Client: The target is a glycosyltransferase family 1 protein from Rhizobiaceae.

Target sequence: MDLLRFFRTSRRPAAPAAEQNDLYIYRSAGPKRIVVVTLFDVARDKHDEIIAKVGKTFAGYDKIVYVTDLPEFLHFRAAGAAFEYFPSLAEQKRHHDTLSWRAYLAARWEIILAKWQPEHVLAYGANIDRFLAAAEEQA

Starting minibinder: SEEEERERRETQSRLLNLIMRLKDKVEEGDIDAADAIFEEILALAKDPELVRFVIEFIIKQFSKKNPIVKYYLKRLKKRLQ

Predicted structure:
Amino acid sequence: MDLLRFFRTSRRPAAPAAEQNDLYIYRSAGPKRIVVVTLFDVARDKHDEIIAKVGKTFAGYDKIVYVTDLPEFLHFRAAGAAFEYFPSLAEQKRHHDTLSWRAYLAARWEIILAKWQPEHVLAYGANIDRFLAAAEEQA
Amino acid sequence: SEEEERERRETQSRLLNLIMRLKDKVEEGDIDAADAIFEEILALAKDPELVRFVIEFIIKQFSKKNPIVKYYLKRLKKRLQ
């Protein structure tokens, strides 16, 4: 059975040149396309594979932003990506007596979403909800 | 509405996470895991716009020569009819 026979329609865009050129100019001023990708509890040696896969999948996007709990950033920079750092649980414990990490990181996450306004959020390893649930409470 | 748009984008992001995992399992040849992920995709893609979103992404990113990919596309297309 040929699966292509079950597609009733493939709606390709028509290409009337003159009208689309005027609308094209107007439409090309639309919002930036950004993907945020979280890498919590992901080993460093897995980062390169993920960057390559995500970069290929979202090659047409304006920006890919990685949010990592590892303090190593050169590989993101080499890929032309932006990055944000969330301290690991171990790092949080070194400073737990001065603030509530869960509340602070939850607030920072909202700032990241407002800053980048991503079209999509992808997660490898623990997602943001799991990461925040594990985050150090104020002592 | 703005709230409906936000919910739609959140659902699309959840679908993309599943689709990326589906691709990994298909490439690994783990058909049982792939089928389980695909059923999650079907359960989440409740309306025709979401189904079309999934179809477009699979067409762009998966090998259409793979028989299981053809099978998944056939099942998704049935949801539009």

Consultant: Every structure and outcome here is a prediction, with no measurements behind it.

Client: The first variant changes binder Leu22 to Met and Gln61 to Ala. Leu22, in helix 1, has no lasting target contact, while Gln61, in helix 3, rests against target Thr57.

Consultant: Predicted binding is greatly improved, making this the best design so far. Ala61 still meets Thr57, and Met22 stays off the interface. The binder shifts: its Arg9 reaches target Glu119, its Lys23 and Glu27 engage target Lys53, and its Ser13 loses a hydrogen bond to the target backbone. The smaller alanine may allow this resettling, though neither mutation is isolated.

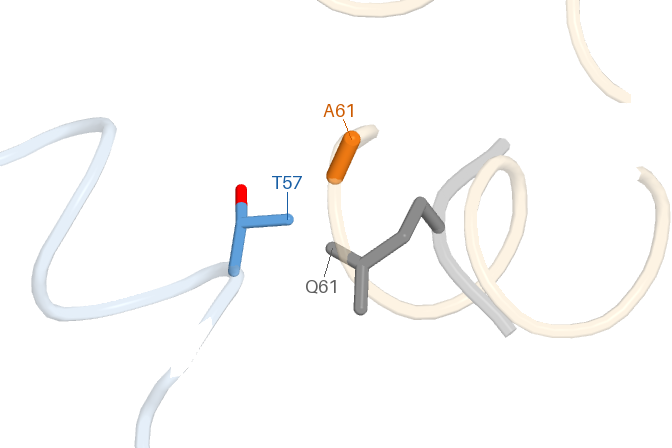
Binder Gln61 to Ala beside target Thr57, with the old side chain gray, the new one orange and the target blue. Throughout, dashed lines are the polar contacts of just the one model drawn; the discussion ignores those that don't recur across predictions.

Client: What about Gln12 to Arg and Met20 to Phe in helix 1? Gln12 touches target His120, and Met20 lies against target Lys53 and Thr57.

Consultant: This variant is predicted to bind much worse. Arg12 only grazes His120, and Phe20 leaves Lys53 to lie against target Thr57, Phe58 and Leu122. Binder Ser13 trades its hydrogen bond with His120 for one to the target backbone. Perhaps the rigid ring displaces the helix.

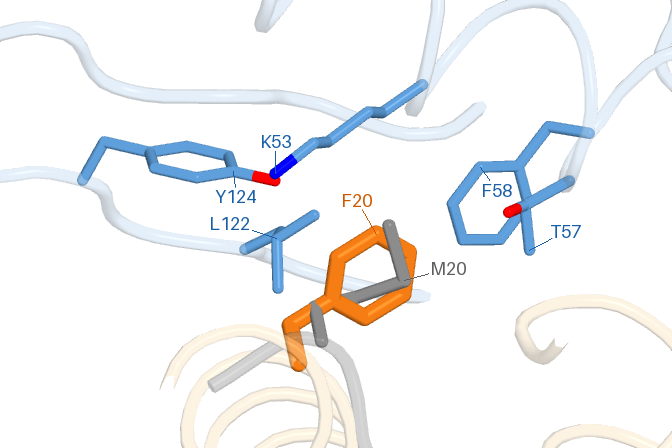
Binder Met20 to Phe among target Lys53, Thr57, Phe58 and Leu122.

Client: And Arg21 to Ala with Phe57 to Tyr? Binder Arg21 has no regular partner, while Phe57, in helix 3, touches target Phe58 and Tyr61.

Consultant: Predicted binding is essentially unchanged, so neither is kept. Tyr57 retains Phe58 and hydrogen-bonds to Tyr61, with no evident net benefit in this pairing.

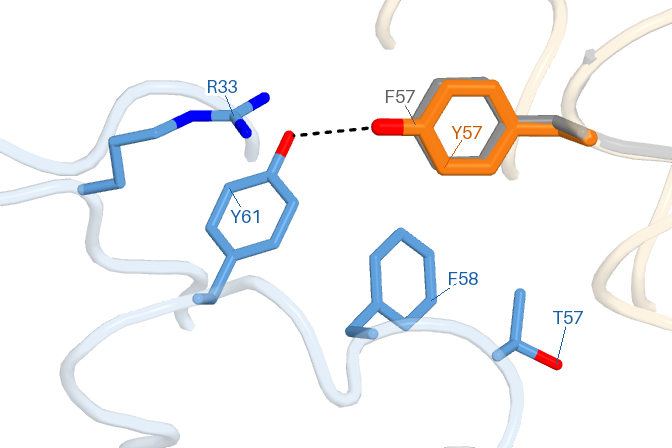
Binder Phe57 to Tyr near target Phe58 and Tyr61.

Client: Binder Asp24 and Glu27 both form salt bridges from helix 1 to target Lys53. What happens with Asp24 to Asn and Glu27 to Ile?

Consultant: Predicted binding is sharply reduced, and the binder cannot be placed reliably. Both negative charges facing the lysine are gone, which suggests that this attraction helps anchor the helix.

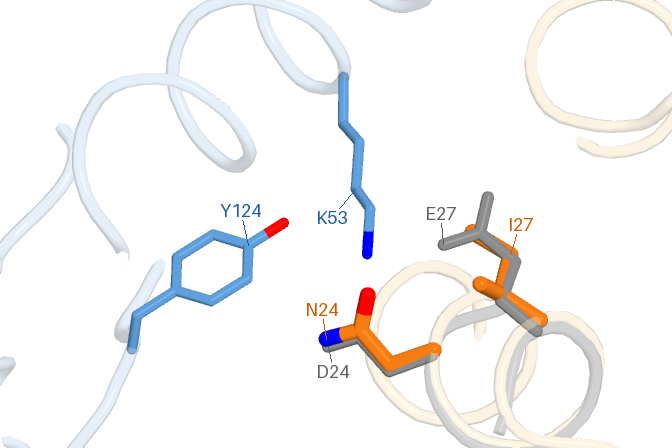
Binder Asp24 to Asn and Glu27 to Ile, overlaid on the earlier pose near target Lys53.

Client: Next come Leu16 to Ala and Phe57 to Met. Leu16, in helix 1, sits against target Phe58 and His120, and Phe57 against target Phe58 and Tyr61.

Consultant: The pair is predicted to bind far worse. Ala16 keeps only His120, and Met57 only Phe58. Binder Arg9 and Gln12 also lose their contacts. Shortening the leucine and removing the ring probably leaves this hydrophobic patch poorly covered.

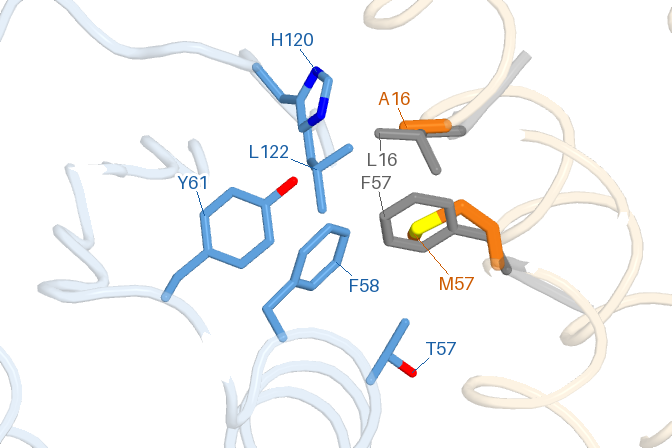
Binder Leu16 to Ala and Phe57 to Met around target Phe58, Tyr61 and His120.

Client: How about Gln12 to Arg, Glu27 to Gln, Ala61 to Ser and Phe62 to Lys? The first three contact target His120, Lys53 and Thr57, respectively, and loop residue Phe62 brushes target Lys56.

Consultant: Predicted binding is greatly reduced, with no dependable arrangement of the complex. Losing an acid and adding positive charges may be unfavorable near the target's lysines, but the four effects cannot be separated.

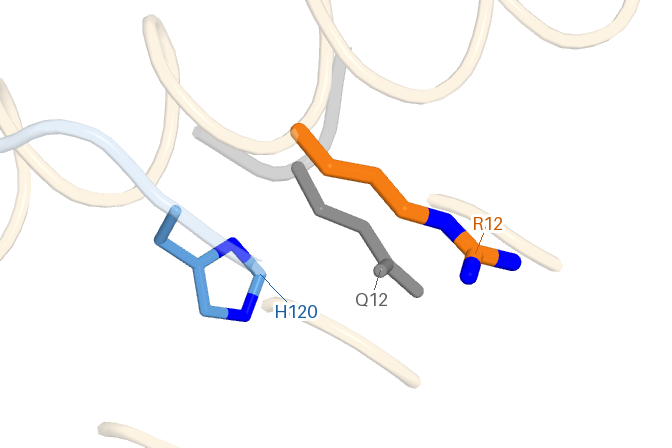
Binder Gln12 to Arg beside target His120.

Client: What of Lys23 to Val and Glu27 to Asp? Binder Lys23 leans on target Lys53, close to target Lys56, and Glu27 pairs with Lys53.

Consultant: Predicted binding is improved, and this becomes the best design so far. Val23 makes no persistent contact, Asp27 keeps the salt bridge, and binder Phe57 gains target Thr57. Relief of repulsion between lysines is a plausible reason, although the shorter acid may contribute.

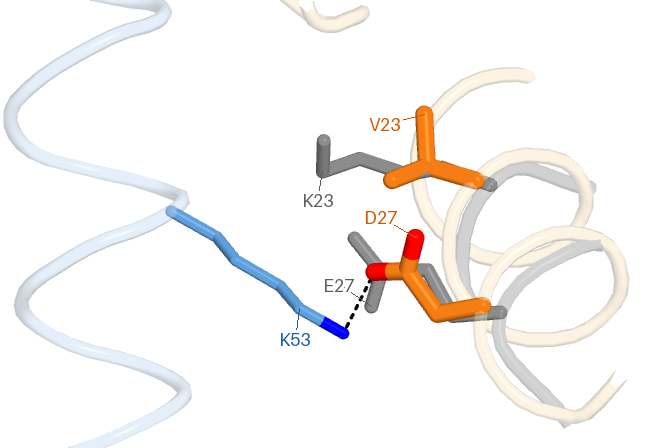
Binder Lys23 to Val and Glu27 to Asp beside target Lys53.

Client: Another variant combines Leu16 to Phe, Asn17 to Gln, Arg21 to Trp and Phe57 to Val. Leu16 and Phe57 share target Phe58. Asn17 touches target Leu122 and hydrogen-bonds to the backbone of Val121 and Ala123, and Arg21 skims that alanine.

Consultant: It is predicted to bind much worse, and its placement is uncertain. Backbone hydrogen bonds demand precise geometry, so glutamine may be too long, while the other size changes could disrupt packing.

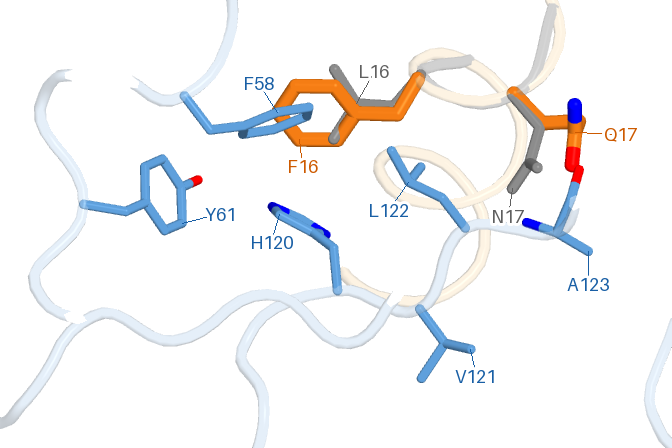
Binder Leu16 to Phe and Asn17 to Gln, overlaid on the earlier pose near target Phe58 and His120 through Ala123.

Client: And Arg9 to Asn with Phe53 to Leu? Arg9, in helix 1, touches target Glu119, and Phe53, in helix 3, touches target His120.

Consultant: Predicted binding is strongly reduced. Neither replacement holds a target contact, probably because both have less reach.

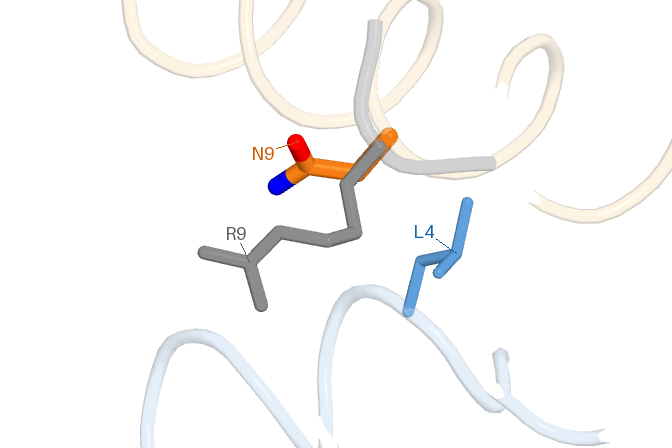
Binder Arg9 to Asn, with the old binder overlaid on the new pose and target Leu4 drawn.

Client: Now take Thr11 to Ile, Ser13 to Thr, Ala36 to Arg and Phe57 to Tyr. Binder Thr11 and Ala36 are off the interface, Ser13 hydrogen-bonds to target His120, and Phe57 meets target Thr57, Phe58 and Tyr61.

Consultant: This is predicted to bind better, and all four enter the best design so far. Thr13 keeps the His120 bond, Tyr57 adds one to Tyr61, and Ile11 and Arg36 have no stable partners. Binder Gln12 and Phe53 lose contact with His120. The tyrosine brings no gain in its earlier pairing, so the contacts do not clearly explain this result.

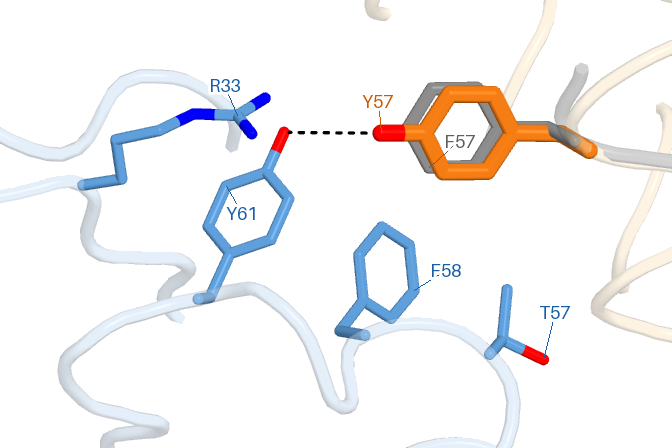
Binder Phe57 to Tyr among target Thr57, Phe58 and Tyr61.

Client: What follows from Tyr57 to Ile and Phe62 to Gly? Tyr57 contacts target Thr57, Phe58 and Tyr61, and the backbone of Phe62 hydrogen-bonds to target Lys56.

Consultant: Predicted binding is reduced. Ile57 only grazes target Thr57, and Gly62 scarcely reaches Lys56. Lost aromatic packing and a more flexible loop could both contribute.

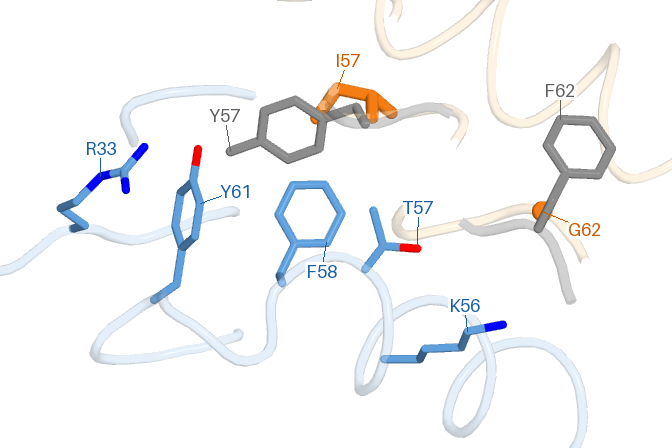
Binder Tyr57 to Ile and Phe62 to Gly near target Lys56, Thr57, Phe58 and Tyr61.

Client: How do Leu16 to Thr and Lys60 to Ser fare? Leu16 lies against target Phe58 and His120, and Lys60, in helix 3, against target Thr57.

Consultant: The variant is predicted to bind far worse, with no trustworthy pose. Both replacements are short and polar, and likely offer too little hydrocarbon for packing.

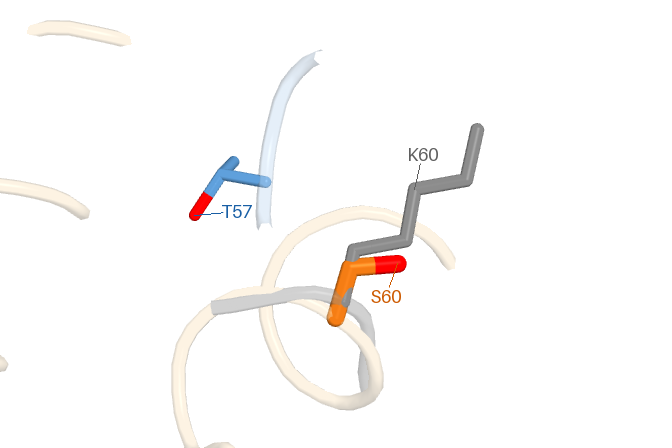
Binder Lys60 to Ser, overlaid on the earlier pose beside target Thr57.

Client: And Asn17 to Thr with Asp24 to Asn? Asn17 bonds to the backbone of target Val121 and Ala123. Asp24 pairs with target Lys53, near the like charge of target Glu49.

Consultant: Predicted binding is greatly reduced. The binder adopts a different pose, with Thr17 against target Tyr85 and Asn24 hydrogen-bonded to the backbone of target Phe83. The original polar contacts apparently help specify where it sits.

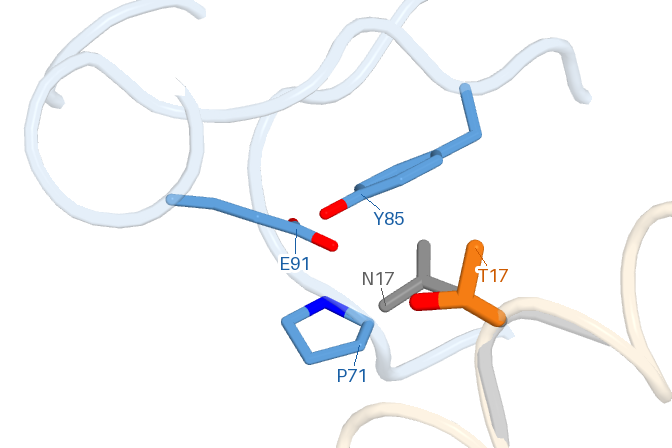
Binder Asn17 to Thr near target Tyr85, with the old binder overlaid on the new pose.

Client: What about Asp24 to Phe and Ala61 to Tyr? Asp24 has that bridge to target Lys53, and Ala61 sits against target Thr57.

Consultant: This one is predicted to bind much worse, and no convincing placement emerges. The salt bridge cannot form, and two bulky rings may crowd the interface.

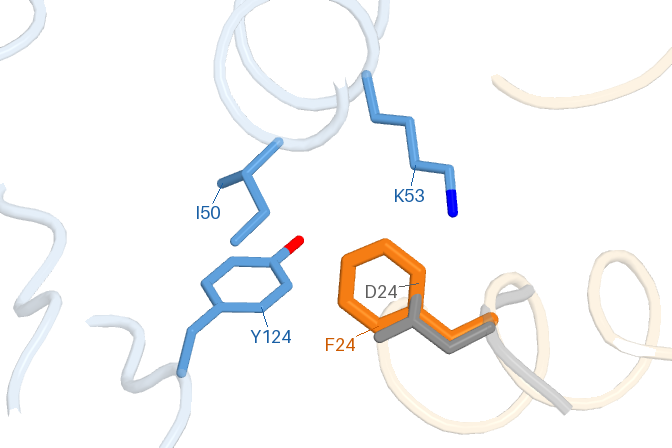
Binder Asp24 to Phe, overlaid on the earlier pose near target Ile50, Lys53 and Tyr124.

Client: Consider Thr13 to Ser and Met20 to Ile. Thr13 hydrogen-bonds to target His120, and Met20 spans target Lys53 and Thr57.

Consultant: Predicted binding is reduced. Ser13 keeps the bond, but Ile20 contacts target Tyr124 in place of those helix residues. A branched side chain may fit here less well than flexible methionine.

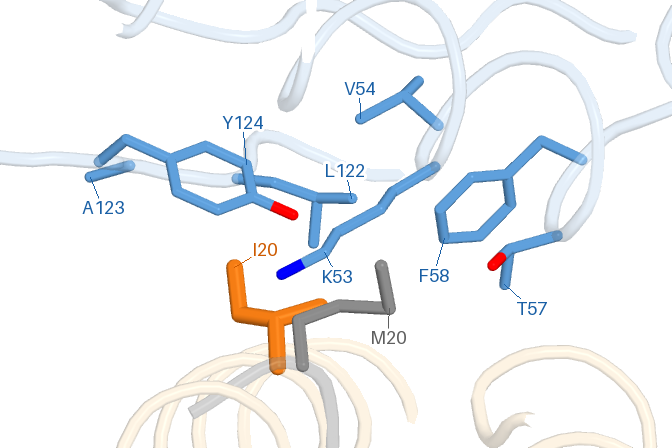
Binder Met20 to Ile among target Lys53, Thr57 and Tyr124.

Client: And Thr13 to Asn with Asp27 to Glu? Thr13 bonds to target His120, and Asp27 pairs with target Lys53 near target Glu49.

Consultant: The variant is predicted to bind worse. Yet both interactions survive, Asn13 adds a hydrogen bond to the backbone of target Val121, and binder Gln12 and Phe53 regain His120. The contacts leave this decline unexplained.

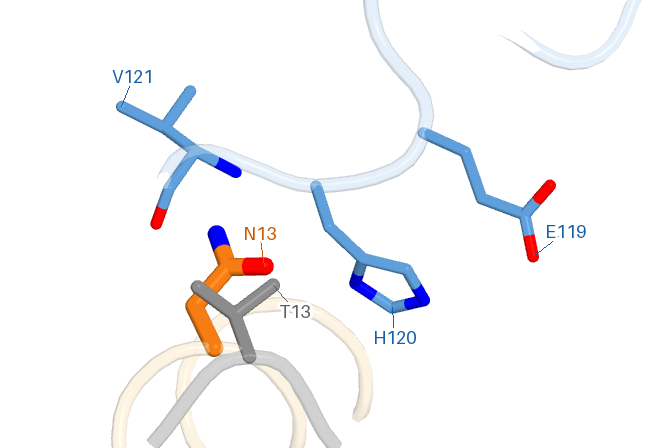
Binder Thr13 to Asn beside target Glu119, His120 and Val121.

Client: Which design is best overall?

Consultant: It carries Thr11 to Ile, Ser13 to Thr, Leu22 to Met, Lys23 to Val, Glu27 to Asp, Ala36 to Arg, Phe57 to Tyr and Gln61 to Ala. It is predicted to bind far better than the start, with a confidently modelled interface.

Its sequence: SEEEERERREIQTRLLNLIMRMVDKVDEGDIDAADRIFEEILALAKDPELVRFVIEYIIKAFSKKNPIVKYYLKRLKKRLQ

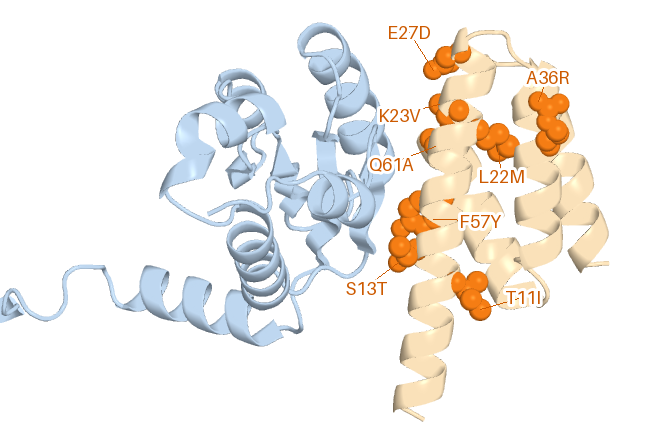
The final complex, with the target pale blue, the binder pale orange and side chains that differ from the start as orange spheres.

Client: So what does this target want from a binder?

Consultant: The mutations all come in groups, so preferences at single positions are inferences. Along the target strand from His120 to Ala123, the predictions favor a small hydrogen-bonding residue at binder position 13 and Asn17 to pair with the backbone, with the long Arg9 reaching nearby target Glu119. Against target Thr57 and Phe58, they favor binder Leu16, flexible Met20, an aromatic ring at 57 and a small alanine at 61. Around target Lys53, they favor acids at binder positions 24 and 27 and an uncharged residue at 23. They disfavor neutralizing those acids, adding positive charge near the target's lysines, replacing Asn17, and shrinking or crowding the hydrophobic center.